# Shaping a minibinder for a Streptomyces anti-sigma factor antagonist

The target is an anti-sigma factor antagonist from Streptomyces. Its site is mostly helical, mixing hydrophobic and polar side chains with several arginines.

Target sequence: MSTYSDLRIDVREEPGRVTVADVSGPLDLHTAPFLHQQLTRTLERNPALILNLAGVSFCDSSGLNTLIRLHRRAQDAGGRLMLAAPPAHLSRMLVRTGLDTVLHRYASVGEAQAQRPAR

Starting binder sequence: DLLERVADRIVKAIIEEFGDDKELVKALKNLYDLFEKVFDGNVSDDIKKEVSKEAKKLSKAADKEGDDELKELVKLLIALVKNVIEDEEAKASN

Modelled complex:
């Protein structure tokens, strides 16, 4: 479990299983570098990652840019970034930016865990 | 490319809601034209200087609208341009 300011990241890693990172708090200019650093390290260990966003209280352009950068990192490593349970305010921004058509979103962590890789 | 697709969607979203603001649309299109050059690998000092200039114009025009979501869309678009510049500069260093 890692924290920075009001942002908390709890990474659940098990051999042979998709890693789940539970994220709570704000994703903004202040916290985004910490999220990027922690999840980049996580992706280096396992490039398939479910990001549980249910606890995200705020997300601006800095947060969205970080999600884009992490998505690209996961793809480059042959894996996948999966966004689980994005709250309404984040979902609205994903739709408005068109990120909803390129980022893999799921209603819950359980649904993300059940999905097979897309072709 | 993902960055190009997202940038294109942001531009379209802004024009759909704020297309009547000619100053905003002009700055938006100028920055997007520069984005295309950067995406094609043109990251000269002159291009980076123009990106900074047009990003300032676009930010100022967005501020005048007073719409918080517009400001965030503009900030994200500028961040995407910077991401591509970083990528192309990293290629040039290797």
């Amino acid at each position: 479990m890692s924290t920075y300011s009001d942002l908390r990241i709890d990474v659940r890693e098990e051999p042979g299983r998709v890693t789940v990172a539970d994220v709570s708090g704000p994703l903004d200019l202040h916290t985004a570098p910490f999220l990027h650093q922690q999840l980049t390290r996580t992706l280096e260990r396992n490039p398939a990652l479910i990001l549980n966003l249910a606890g995200v209280s705020f997300c601006d352009s800095s947060g969205l840019n970080t999600l884009i950068r992490l998505h690209r990192r996961a793809q480059d490593a042959g894996g996948r970034l999966m966004l689980a349970a994005p709250p309404a305010h984040l979902s609205r921004m994903l739709v408005r930016t068109g990120l909803d058509t390129v980022l893999h979103r799921y209603a819950s962590v359980g649904e993300a865990q059940a999905q097979r890789p897309a072709r | 490319d993902l960055l190009e697709r997202v940038a294109d969607r942001i531009v379209k979203a802004i024009i759909e809601e704020f297309g009547d603001d000619k100053e905003l649309v002009k700055a938006l299109k100028n920055l997007y034209d520069l984005f295309e050059k950067v995406f094609d690998g043109n990251v000269s000092d002159d291009i980076k200087k123009e990106v900074s200039k047009e990003a300032k114009k676009l930010s100022k025009a967005a501020d005048k609208e007073g719409d918080d979501e517009l400001k965030e869309l503009v900030k994200l678009l500028i961040a995407l341009v910077k991401n591509v510049i970083e990528d192309e500069e990293a290629k040039a260093s290797n």

The 94-residue binder meets the site through helices 1 and 4. All structures here are computer models, and every effect on binding is calculated from them rather than measured. Each design is made from, and compared with, the best so far, called the parent.

## The rim of the site

What happens with L to M at position 2 and E to Q at position 72? The leucine touches target R72 and V102, while the glutamate hydrogen-bonds to target S61 beside D60. Predicted affinity is higher, and both replacements enter the parent. Methionine adds contact with target I68 and H71, and glutamine keeps the hydrogen bonds without placing a negative charge next to target D60. Either change could explain the gain.

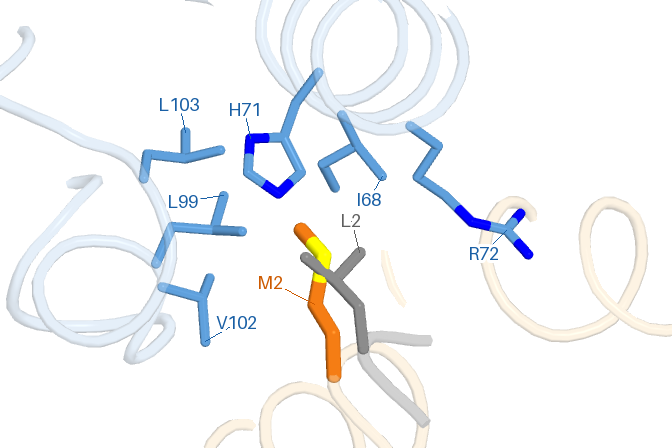
L to M at position 2 near target I68, H71, R72 and V102, with the old side chain gray, the new one orange and target residues blue. In every panel, a dashed line is a polar contact in that particular model; some don't hold up in repeat predictions, and the text doesn't count them.

Binder I10 rests against target T97, and binder N83 hydrogen-bonds to target N65. What comes of I to F at position 10 with N to K at position 83? The calculation strongly disfavors the pair and cannot place the binder reliably. The ring may be too bulky, or nearby target arginines may repel the lysine.

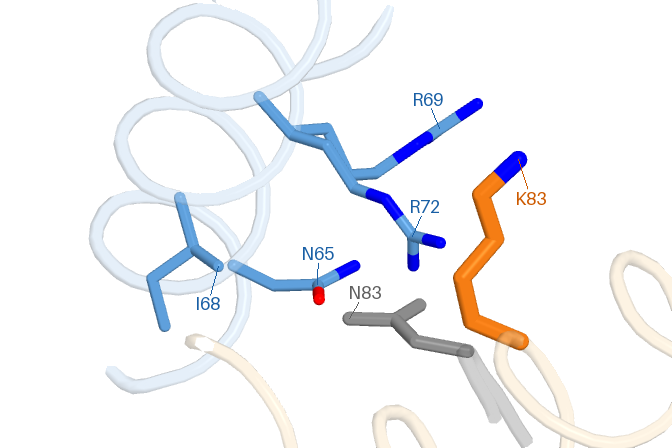
N to K at position 83, with target N65, R69 and R72.

## Helix 1 and the turn at target G98

What if I to F at position 10, against target T97, comes with R to Q at position 9, where arginine touches target G98 and hydrogen-bonds to the V95 backbone? Predicted affinity is much lower. The ring still meets T97, but glutamine loses the hydrogen bond, and contacts with target I68 and M93 disappear. A lost anchor and shifted packing may both contribute.

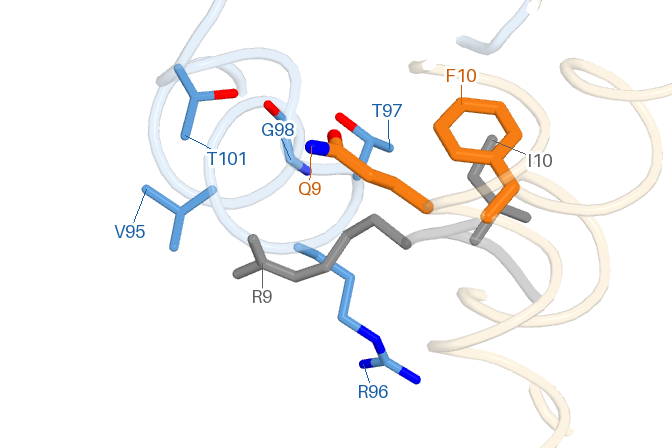
R to Q at position 9 and I to F at position 10, with target V95, T97 and G98.

How about R to L at position 9, the partner of target V95, with L to F at position 73, which lies against target R96? The predicted effect is negative. Phenylalanine reaches target T97 as well as R96, but leucine only grazes the turn. Its side chain cannot hydrogen-bond, which plausibly outweighs any added packing.

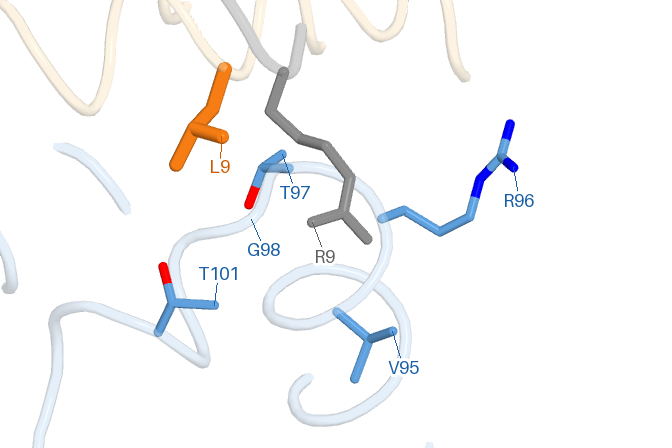
R to L at position 9, with target V95, T97, G98 and T101.

## Around target R96 and R72

Binder E69 touches target M93 and forms a salt bridge with R96, while binder D87 pairs with target R72. What follows from E to I at position 69 and D to P at position 87? This design is strongly disfavored. Both bridges vanish, and a new one from binder E88 to target R69 apparently cannot compensate. Proline may also distort helix 4.

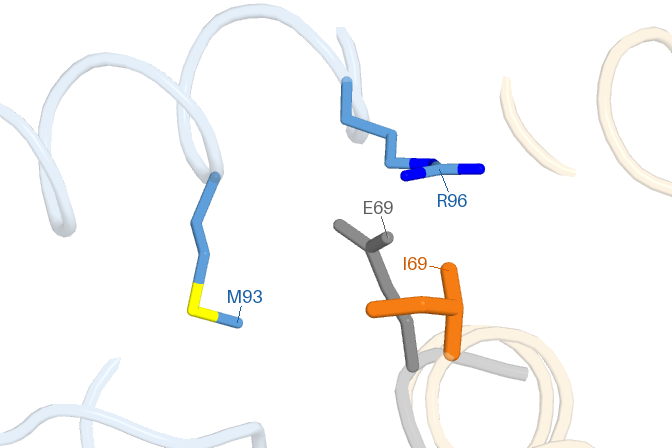
E to I at position 69, with target M93 and R96.

Target R96 pairs with binder E17 and leans on binder L73. How do E to W at position 17 and L to E at position 73 fare? The predicted effect is strongly negative, with no dependable model of the complex. Removing a salt bridge and putting charge in a hydrophobic position are both possible causes.

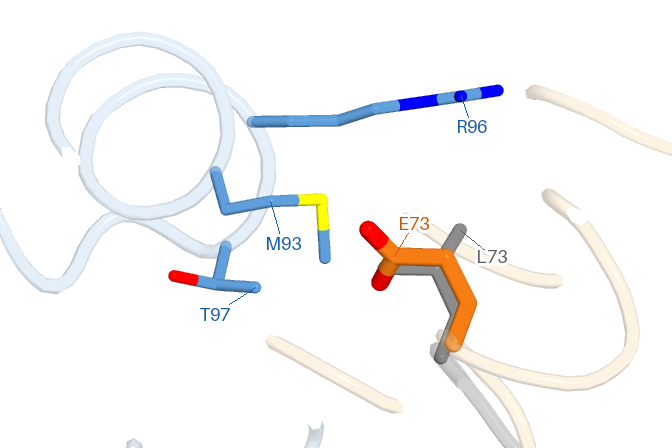
L to E at position 73, overlaid on the parent's pose beside target M93, R96 and T97.

What about L to V at position 73, beside target R96, with D to L at position 87, opposite target R72? Predicted affinity falls sharply. Valine touches target T97 instead, and leucine scarcely reaches R72. New interactions form with target T101 and R96, but seemingly do not repay the lost bridge and altered packing.

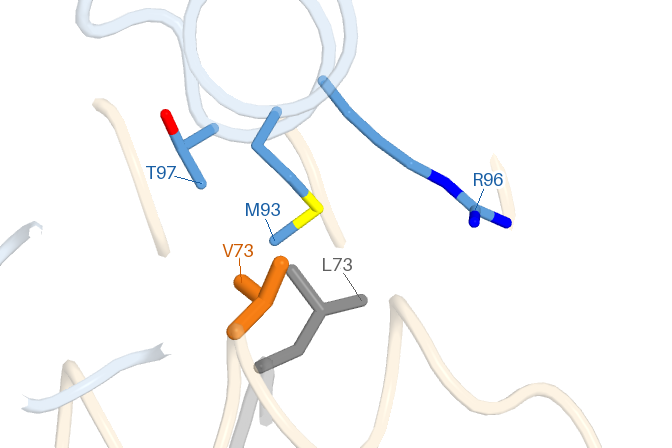
L to V at position 73, with target M93, R96 and T97.

How does the interface respond to R to E at position 9 and D to Q at position 87, the partners of target V95 and R72? The calculation disfavors this design. Glutamate stays against target G98 but cannot donate the backbone hydrogen bond. Glutamine hydrogen-bonds to R72, probably an incomplete substitute for a salt bridge.

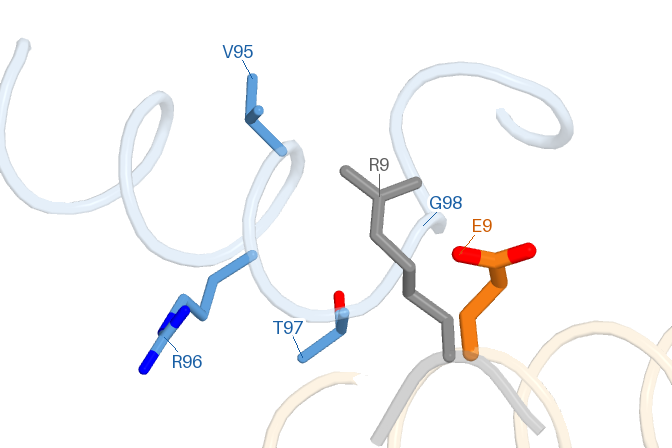
R to E at position 9, with target V95, R96, T97 and G98.

## The center, around target L64, T97 and L99

Binder V6 sits against target L99, and binder A13 brushes target R96. What do V to Y at position 6 and A to G at position 13 do? Predicted affinity is far lower. Tyrosine extends to target I68 and V102 while binder M2 loses those same contacts, suggesting that the ring displaces its neighbor. Glycine may also loosen helix 1.

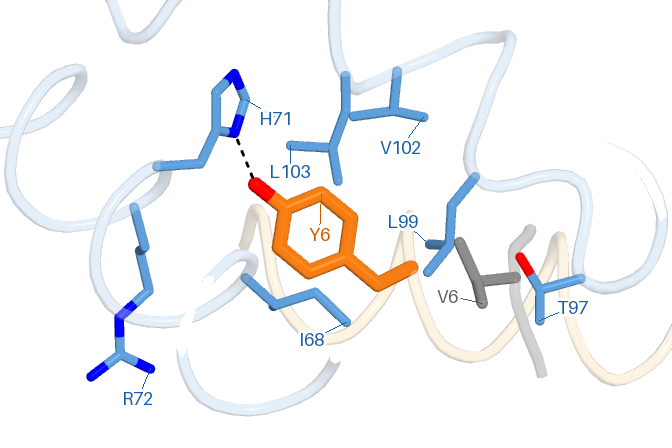
V to Y at position 6, with target I68, L99 and V102.

What results from E to D at position 17, which pairs with target R96, and L to E at position 76, nestled among target L64, N65 and T97? The design is heavily disfavored, and its binding arrangement is uncertain. Burying a charge is a likely cost, though the shorter aspartate might also struggle to reach R96.

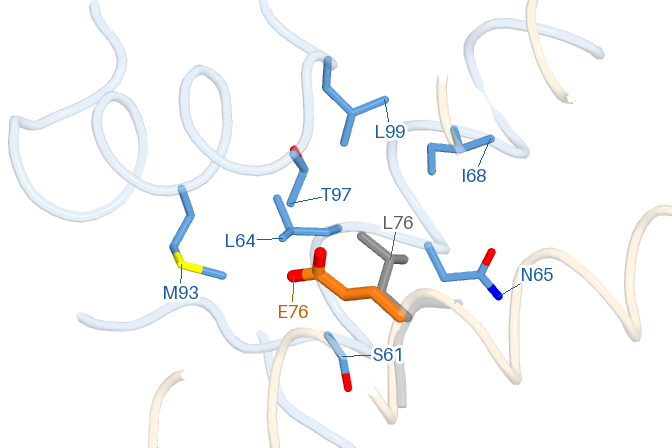
L to E at position 76, overlaid on the parent's pose near target L64, N65 and T97.

What about L to Q at position 76, in that same spot, with A to Y at position 79, which touches target N65? The predicted effect is large and negative. Glutamine retains only target L64, while tyrosine adds target S61 and a hydrogen bond to S62. Those additions probably cannot offset the thinner central packing.

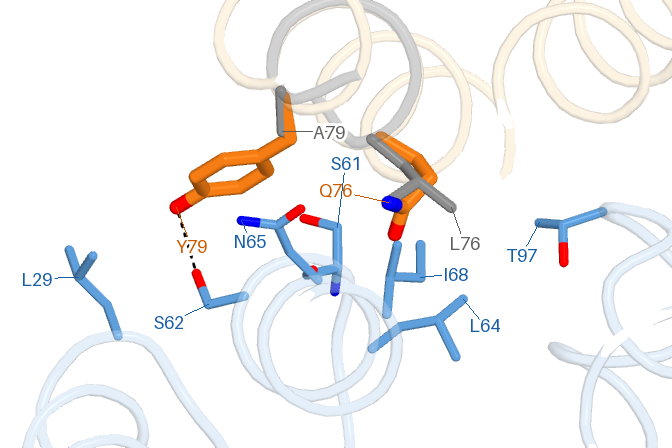
L to Q at position 76 and A to Y at position 79, with target S61, S62, L64 and N65.

## The contacts with target T97, R96 and R72

Binder I10 meets target T97, and binder D87 bridges to target R72. What happens with I to V at position 10 and D to A at position 87? Predicted affinity is lower. Valine still touches T97, but alanine makes no lasting contact, so the missing bridge is a reasonable suspect. Binder E69 also loses target M93.

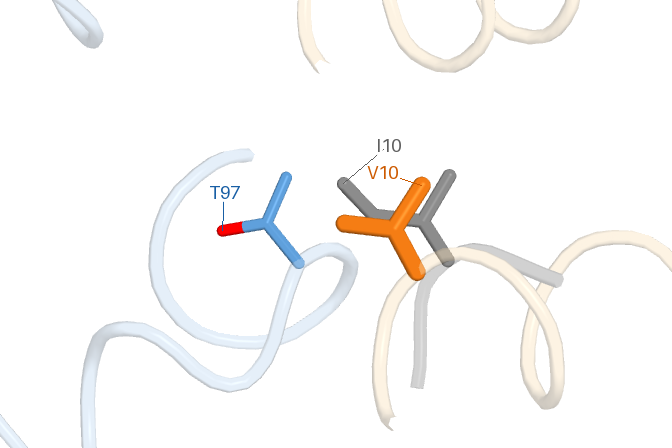
I to V at position 10, with target T97.

How do I to E at position 10, against target T97, and L to I at position 73, against target R96, compare with the parent? The calculation strongly disfavors them. Both positions keep their partners, so the contacts do not explain the result. Partly shielding glutamate from water could be costly.

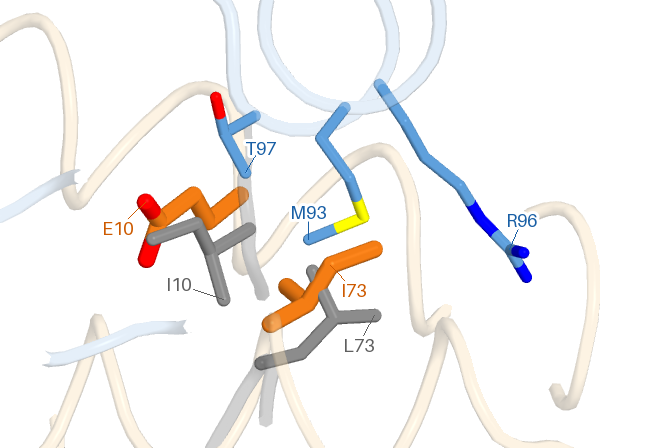
L to I at position 73 and I to E at position 10, with target M93, R96 and T97.

Binder E17 forms a salt bridge with target R96, while binder F18 lies in a loop without steady target contact. What comes of E to Q at position 17 and F to Q at position 18? The predicted effect is positive, and this design becomes the parent. Binder Q17 hydrogen-bonds to R96, Q18 stays off the interface, and L73 gains contact with target M93. A subtle repacking may be responsible, but neither replacement can be credited alone.

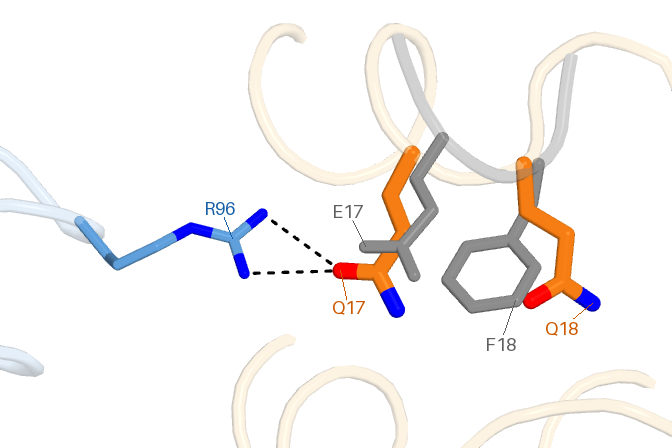
E to Q at position 17 and F to Q at position 18, with target R96.

## Helix 4 and target N65

What is the effect of N to S at position 83 and D to F at position 87, which hold target N65 and R72 respectively? Predicted affinity is much lower. Both new side chains only skim those partners. Serine is probably too short for the hydrogen bond, and phenylalanine offers no charge for the bridge.

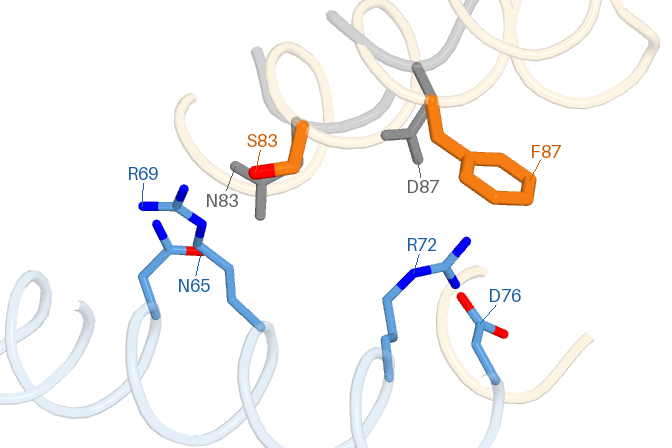
N to S at position 83 and D to F at position 87, with target N65, R69 and R72.

And R to Q at position 9, bonded to the target V95 backbone, with L to Y at position 76, among target L64, N65 and T97? This combination is strongly disfavored by the calculation. Tyrosine adds target S61 and L99, but binder A79 loses target N65 and the V95 bond disappears. The ring may crowd the center, and glutamine may lack arginine's reach.

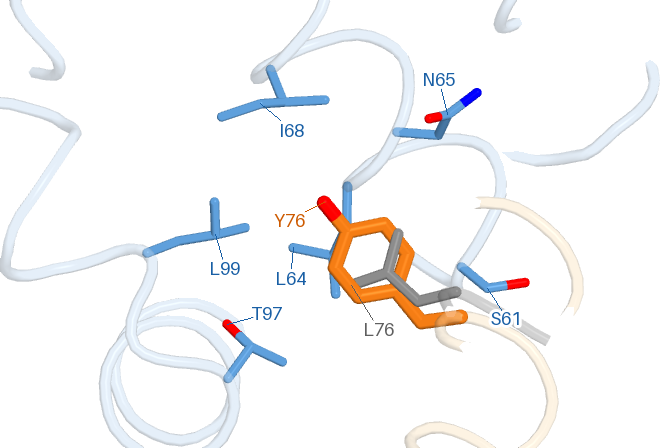
L to Y at position 76, with target S61, L64, N65, T97 and L99.

## The whole interface

The best design carries M2, Q17, Q18 and Q72. Its predicted affinity is far higher than the starting binder's, and its interface is modelled with confidence.

Final sequence: DMLERVADRIVKAIIEQQGDDKELVKALKNLYDLFEKVFDGNVSDDIKKEVSKEAKKLSKAADKEGDDELKQLVKLLIALVKNVIEDEEAKASN

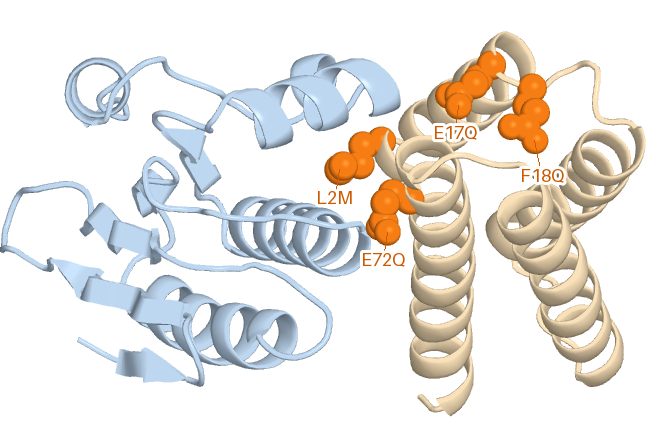
The final complex, with the target pale blue, the binder pale orange and side chains that differ from the start as orange spheres.

Because replacements come in pairs, preferences at single positions remain inferences. At the center, the predictions favor aliphatic binder side chains: V6, I10, L73 and L76, covering target L64, M93, T97 and L99. Designs that put rings or charges there are disfavored, even when they add contacts.

Around that center, they favor binder R9 donating a hydrogen bond to the target V95 backbone, binder N83 bonding to target N65, and acidic binder E69 and D87 facing target arginines. They also favor the combinations that put flexible M2 beside target H71 and neutral Q72 and Q17 beside target D60 and R96. They argue against glycine or proline in the contact helices, and against giving up the polar anchors at binder positions 9, 69, 83 and 87.